Target, a putative transposase from Gammaproteobacteria: MTRFAERFLEKGRDEGREEGIGQGEARVLLRQLTLKFGPLPDPVRARIESADADTLLRWSERVLTADQLEDVLGA

Starting antibody Fv, with heavy (HC) and light (LC) chains each numbered sequentially: VH: EVQLVQSGAEVKKPGASVKVSCKASGYTFTGYAMHWVRQAPGQGLEWIGYISPGSGTATYRRKFQGRVTMTADTSTSTVYMELSSLRSEDTAVYYCARVSEKSLAFHYWGQGTLVTVSS VL: DVQVTQSPSSLSASVGDRVTITCRSSQSVLDSLGISLLSWYLHKPGKAPQLLIYEASKRASGVPDRFSGSGSGTDFTLTISSLQPEDFATYYCQQTYYSPYTFGQGTKVEIK

Co-folded model of the target and the binder:
């Protein structure tokens, strides 16, 4: 009980922290994309708002060198 | 210091075209989209569209589709807005504008360019 | 397109008066992080528009504290606590959450 419970609680805490980081990353990315490329289409905004932290980080790394929005959000 | 300096006033006849310039300085030109807004006499502010200078890709409000073209020259840090098939209702002051680094609000504006369309 | 409607269309006021202008958006402009992407501008003939308020309630740099903004989602208010001679102008709200960006029709504040 205690070992397994501690492990479940620790995992839940780590997942909560990662979710908070992802929300902050989404906000920064939305701002950067809108500043650089102009108003985002609604589907693009929704896609960014729902993306996981690893995806957001990957996209954020591309923004600095991308010439167009499609170069950021591609696979 | 961010500055947006526009070309001078224009007088045109119906059916002609006009091309307004907006020269940017004080920031990384390709890092920000440039927007255009106009105000006809006795009317409110009207958003026309924007251009991303890095790619040259522009998006226009539907009512202007087919009559407006925006271009960018990165070597001179200048954007252009061309409006064709002019009508008397296109008489307005035309502004270029850029959002601030902190928000999606237009903090930086050009001084405006009066375009008068009359027969 | 998101409609943004201001009220009143015009008003007359004296120096020192408290002025309130409202703005209503046909759709919520509240983003997923709780920020309302609504701004307010002052515009005088022959001058470029001047940003007063961004994100519903934040004053732009250099804007006097007699200007304040409030509201969230769909309903917003600009308040001028004590009107000054330089405040006689037309005021516009604008939403920048949805494309196309849309302005209210304007509120002209005239000297009584």
């Amino acid at each position: 009980m205690t070992r397994f419970a501690e492990r479940f609680l620790e995992k839940g805490r780590d997942e909560g922290r990662e979710e908070g980081i992802g929300q902050g990353e989404a906000r920064v990315l939305l701002r950067q994309l809108t500043l650089k490329f102009g108003p985002l289409p609604d589907p693009v905004r929704a896609r960014i708002e729902s993306a996981d932290a690893d995806t957001l980080l990957r996209w954020s790394e591309r923004v600095l060198t991308a010439d167009q929005l499609e170069d950021v959000l591609g696979a | 210091e961010v500055q947006l300096v526009q070309s001078g006033a224009e007088v045109k006849k119906p059916g002609a075209s006009v091309k307004v310039s907006c020269k940017a300085s004080g920031y990384t030109f390709t890092g920000y989209a440039m927007h255009w807004v106009r105000q006809a006499p006795g009317q409110g502010l009207e958003w026309i569209g924007y251009i991303s200078p890095g790619s040259g890709t522009a998006t226009y409000r539907r009512k202007f589709q087919g009559r407006v073209t925006m271009t960018a020259d990165t070597s001179t840090s200048t954007v252009y807005m061309e409006l064709s098939s002019l009508r008397s209702e296109d008489t307005a002051v035309y502004y270029c504008a850029r959002v601030s680094e902190k928000s999606l609000a237009f903090h930086y504006w050009g001084q405006g360019t009066l375009v008068t369309v009359s027969s | 397109d998101v409609q943004v409607t201001q009220s009143p269309s015009s008003l007359s006021a004296s120096v020192g008066d408290r002025v309130t202008i409202t703005c209503r958006s046909s759709q919520s402009v509240l983003d997923s992080l709780g920020i309302s992407l609504l701004s307010w501008y002052l515009h005088k003939p022959g001058k470029a528009p001047q940003l007063l308020i961004y994100e519903a309630s934040k004053r732009a740099s250099g804007v006097p504290d007699r200007f304040s903004g409030s509201g969230s989602g769909t309903d917003f208010t600009l308040t001028i606590s004590s009107l000054q001679p330089e405040d006689f102008a037309t005021y516009y709200c604008q939403q920048t959450y949805y494309s196309p960006y849309t302005f209210g029709q304007g509120t002209k504040v005239e000297i009584k």

All structures and effects on binding were predicted computationally rather than measured.

## Trial 1: HC Y32L

HC Y32L replaced a CDR-H1 tyrosine that rested against target Leu35. The mutation was predicted to weaken binding relative to the starting design. No reliable pose was obtained, so a poorer fit of leucine against target Leu35 remained only a possible explanation.

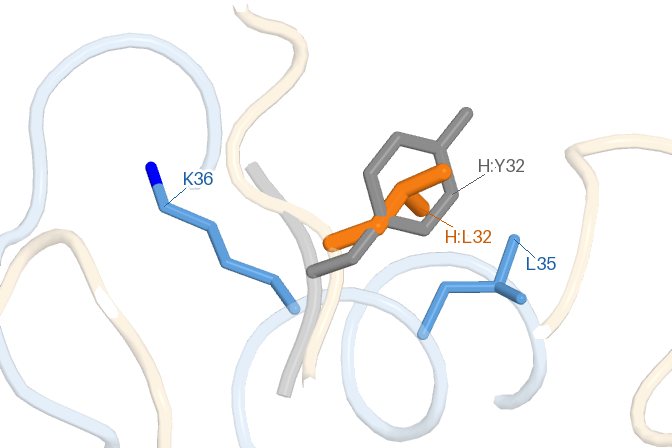
HC Y32L near target Leu35 and Lys36, with the old side chain in gray, the new in orange and target residues in blue. These views use one predicted model apiece and draw its polar contacts as dashes; the text follows the consensus of the predictions, so the two can differ.

## Trial 2: HC G31W and LC Y97T

HC G31W enlarged a glycine that grazed target Leu35 and Lys36, while LC Y97T replaced a tyrosine that met target Arg45 through packing and a backbone hydrogen bond. Predicted affinity fell. The variant could not be placed with confidence; added bulk, lost aromatic packing or both may have been responsible.

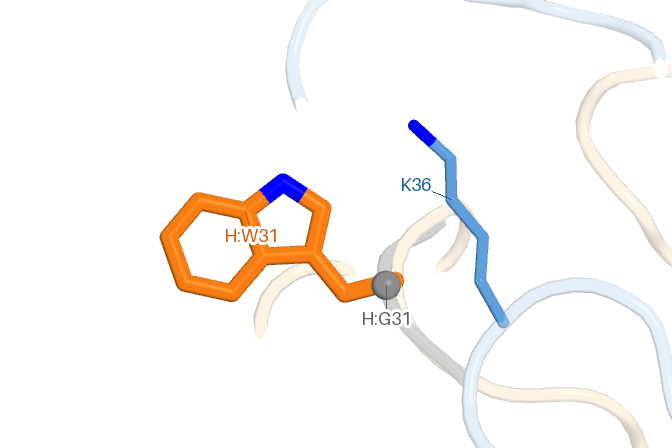
HC G31W shown with target Lys36.

## Trial 3: HC A33Y and LC Y98W

HC A33Y altered an alanine whose backbone hydrogen-bonded to that of target Leu35 and Lys36, and LC Y98W replaced a tyrosine in marginal contact with target Asp42. The result was a large predicted loss. No dependable pose emerged. The close backbone pairing may have left no room for tyrosine, although neither mutation was tested alone.

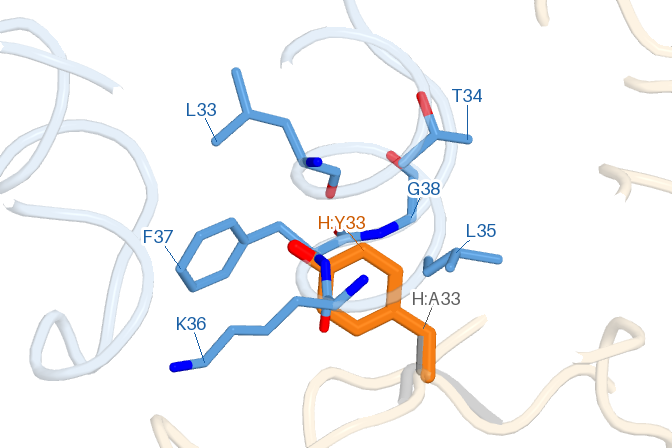
HC A33Y overlaid on the earlier design's pose, with target residues Leu33 through Gly38.

## Trial 4: LC L33F

LC L33F changed a CDR-L1 leucine that lay against target Arg27. It was predicted to strengthen binding, and the variant became the running best. Phenylalanine kept that contact and also reached target Ala26 and Leu30, suggesting that its broad ring covered more of the helix's nonpolar surface.

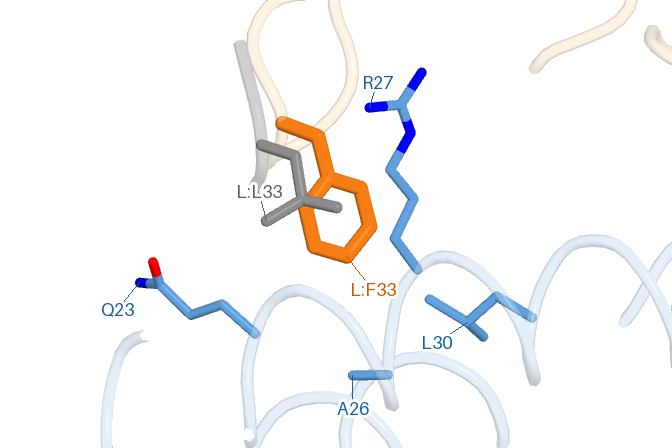
LC L33F with target Gln23, Ala26, Arg27 and Leu30.

## Trial 5: HC K102E and LC L30E

HC K102E reversed the charge of a CDR-H3 residue whose backbone hydrogen-bonded to target Arg31; LC L30E replaced a leucine with no persistent target contact. The pair came out ahead in the prediction and was carried forward. HC Glu102 kept the bond, and LC Glu30 found no stable partner. Elsewhere, HC Leu104 gained contact with target Leu35, and LC Tyr97 lost its backbone bond to target Arg45. Added negative charge may have suited this arginine-rich surface, but neither mutation could be credited separately.

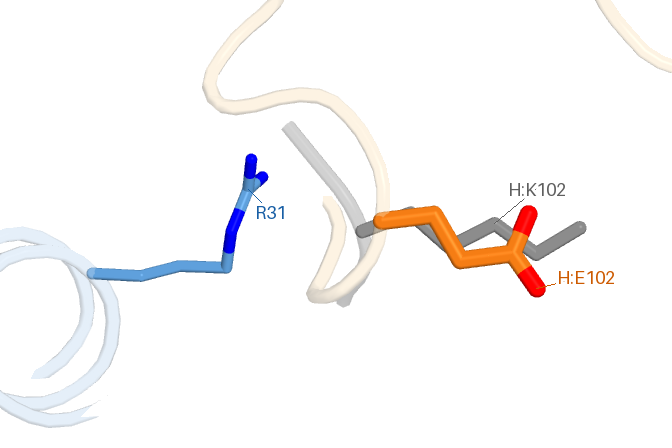
HC K102E shown with target Arg31.

## Trial 6: HC G54N and LC Y101T

HC G54N replaced a CDR-H2 glycine that brushed target Asp67, and LC Y101T removed a CDR-L3 ring that lay against target Pro39. Predicted affinity fell sharply, and the binding pose was uncertain. Loss of aromatic packing against proline was one plausible cause, and disturbance of a glycine-dependent turn another.

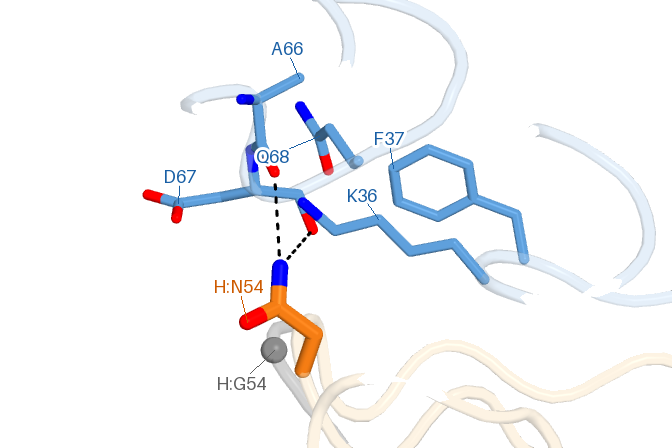
HC G54N with target Lys36, Phe37, Ala66, Asp67 and Gln68.

## Trial 7: HC V99L

HC V99L lengthened a CDR-H3 valine that packed against target Leu35. The mutation was predicted to be beneficial and joined the running best. The new leucine made only light contact with target Thr34 and Leu35, so its contacts did not explain the gain.

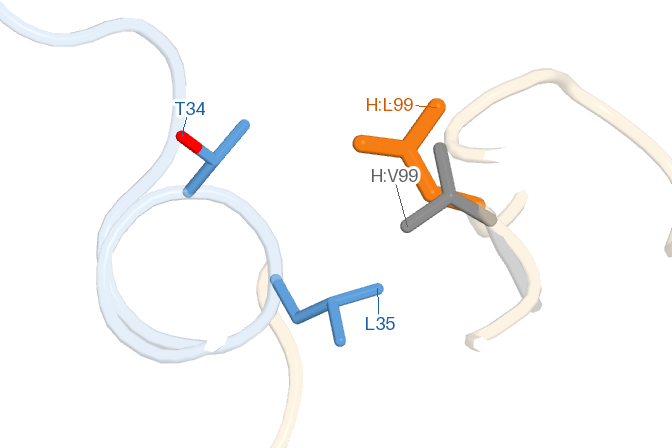
HC V99L beside target Thr34 and Leu35.

## Trial 8: HC L104M

HC L104M exchanged a CDR-H3 leucine that sat against target Arg31 and Leu35. It was predicted to be neutral and was not retained. Methionine kept both contacts and added target Thr34, while HC Leu99 settled against target Leu35. The cost of ordering a more flexible side chain may have offset the extra packing.

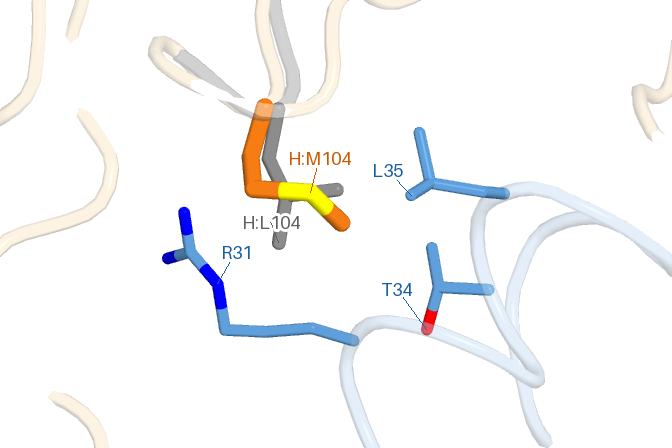
HC L104M with target Arg31, Thr34 and Leu35.

## Trial 9: HC G31Q and HC Y32V

HC G31Q and HC Y32V altered neighbors in CDR-H1: the glycine skimming target Leu35 and Lys36, and the tyrosine resting on target Leu35. Predicted affinity was essentially unchanged, and the running best stood. HC Gln31 packed against and hydrogen-bonded to target Lys36 and also bonded to the backbone of target Leu64, while HC Val32 maintained the Leu35 contact. The new bonds may merely have repaid the cost of displacing water, or the two mutations may have offset each other.

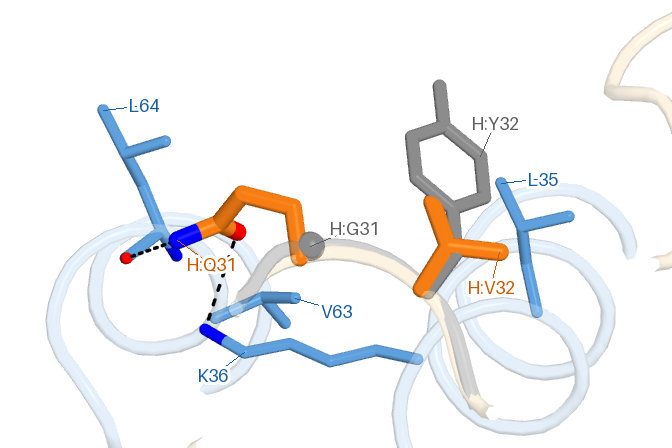
HC G31Q and HC Y32V with target Leu35, Lys36, Val63 and Leu64.

## Trial 10: HC S55M and LC Y101R

HC S55M replaced a CDR-H2 serine that met target Asp67 through packing and a backbone-to-backbone hydrogen bond; LC Y101R replaced the tyrosine on target Pro39. The pair was predicted to be strongly deleterious. Methionine lay against target Asp67 and Gln68 without the backbone bond, arginine only grazed target Thr34 and Pro39, and LC Ser99 lost its Pro39 packing. These losses probably outweighed new hydrogen bonds from HC Tyr50 to target Pro39 and from LC Ser99 to target Leu40 and Asp42.

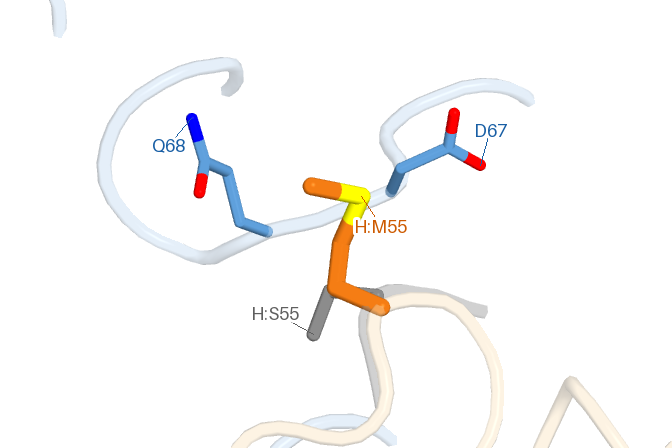
HC S55M beside target Asp67 and Gln68.

## Trial 11: HC Y32E

HC Y32E put an acidic residue in place of the tyrosine contacting target Leu35. The variant came out behind in the prediction. Glutamate made only glancing contact with target Leu35 and Lys36, suggesting that nonpolar packing was given up without a compensating salt bridge.

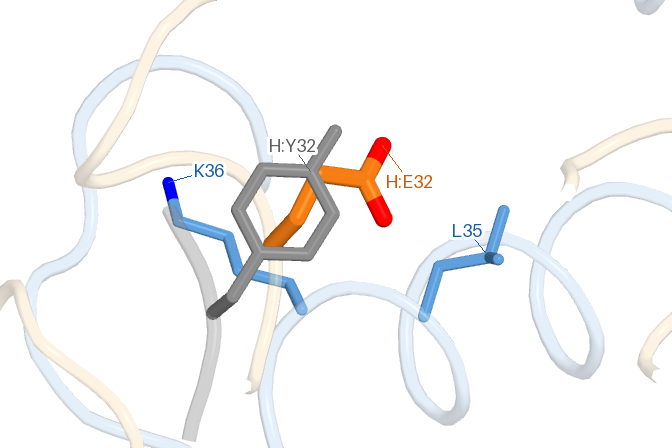
HC Y32E with target Leu35 and Lys36.

## Trial 12: LC Y98H and LC Y101M

LC Y98H and LC Y101M replaced two CDR-L3 tyrosines, the first lightly touching target Asp42 and the second lying against target Pro39. Together they were predicted to weaken binding. Both contacts persisted, and HC Tyr50 and HC Ser55 gained hydrogen bonds to the backbone of target Phe37 and Asp67, respectively. The contacts thus left the loss unexplained, though methionine may have matched proline less well than a flat ring did.

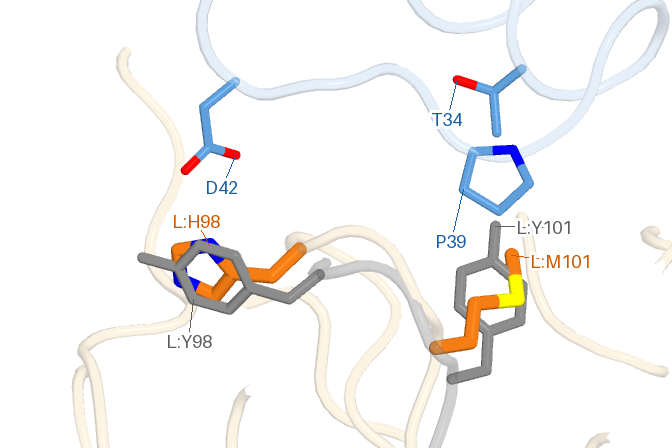
LC Y101M and LC Y98H with target Thr34, Pro39 and Asp42.

## Trial 13: HC Y32F and HC A33S

HC Y32F removed the hydroxyl from the tyrosine on target Leu35, and HC A33S added one to the alanine paired with the backbone of target Leu35 and Lys36. The variant came out about level in the prediction and was not kept. Both sets of contacts survived, and HC Ser33 added hydrogen bonds to the backbone of target Lys36 and Gly38. HC Ser52, however, lost its packing against target Phe37, possibly canceling any benefit.

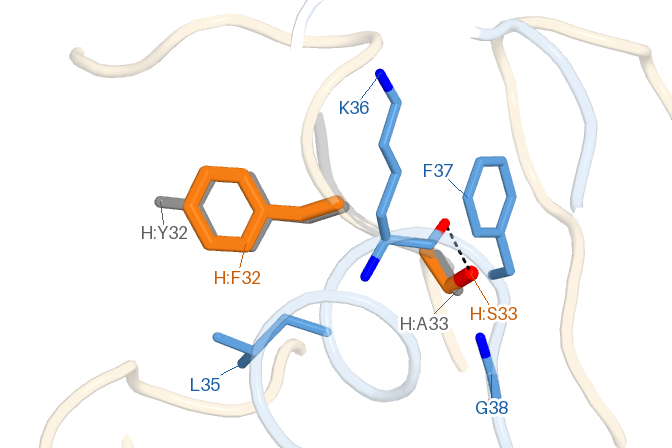
HC A33S and HC Y32F with target Leu35, Lys36, Phe37 and Gly38.

## Trial 14: HC T57E

HC T57E changed a CDR-H2 threonine that had no consistent target contact. There was no clear predicted gain or loss, and threonine was retained. Glutamate lay near the similarly charged target Glu70, but solvent may have screened the repulsion at this peripheral site.

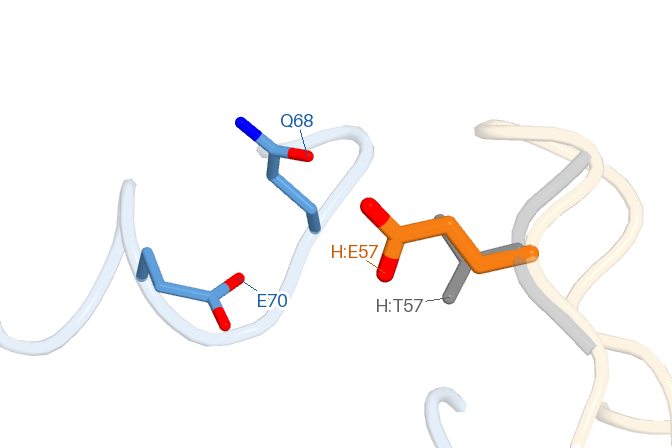
HC T57E near target Gln68 and Glu70.

## Trial 15: HC Y32F

HC Y32F, this time alone, replaced the tyrosine against target Leu35. It was predicted to be neutral, leaving the running best unchanged. Phenylalanine preserved the packing, which suggested that the hydroxyl contributed little.

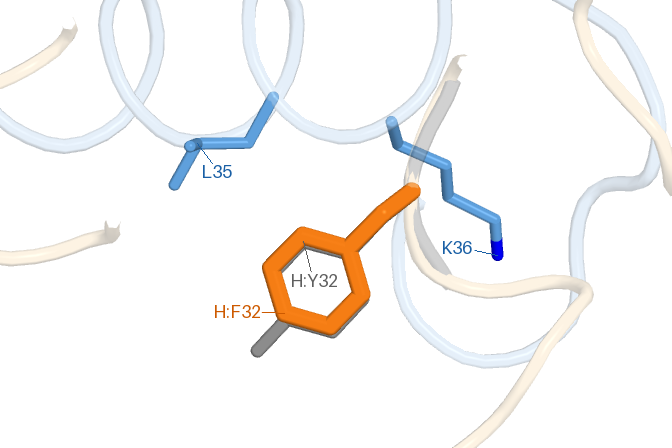
HC Y32F beside target Leu35 and Lys36.

## Overall best design and target preferences

The best design carried LC L33F, LC L30E, HC K102E and HC V99L. Its predicted binding was far stronger than that of the starting design, and its interface was modeled with confidence.

Final sequence: VH: EVQLVQSGAEVKKPGASVKVSCKASGYTFTGYAMHWVRQAPGQGLEWIGYISPGSGTATYRRKFQGRVTMTADTSTSTVYMELSSLRSEDTAVYYCARLSEESLAFHYWGQGTLVTVSS VL: DVQVTQSPSSLSASVGDRVTITCRSSQSVEDSFGISLLSWYLHKPGKAPQLLIYEASKRASGVPDRFSGSGSGTDFTLTISSLQPEDFATYYCQQTYYSPYTFGQGTKVEIK

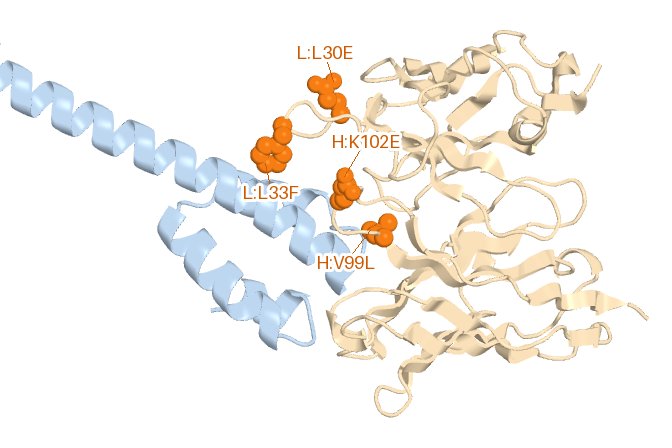
The final complex, with the target in pale blue, the binder in pale orange and side chains that differ from the start as orange spheres.

The predictions favored nonpolar coverage of the target helix spanning Ala26 to Leu35: phenylalanine over leucine at LC 33, leucine over valine at HC 99, and either leucine or methionine at HC 104. At HC 32, tyrosine and phenylalanine served about equally, and valine was tolerated alongside HC G31Q, whereas leucine and glutamate were disfavored. Glutamates at HC 102 and LC 30 were favored as a pair. In the final model, target Arg31 formed a salt bridge with LC Glu55 and hydrogen bonds with the CDR-H3 backbone, while LC Tyr97 and LC Ser32 engaged target Arg45 and Glu49, respectively.

Along the target's loops, the predictions favored keeping HC Ala33 or a similarly small serine for backbone pairing, and LC Tyr101 against target Pro39, which HC Tyr50 also contacted. Every variant lacking LC Tyr101 fell behind, as did those with tryptophan at HC 31, tyrosine at HC 33, or replacements of HC Gly54, HC Ser55, LC Tyr97 or LC Tyr98, although all of these cautions came from paired mutations. Additional hydrogen bonds or contacts were not in themselves a reliable sign of higher predicted affinity.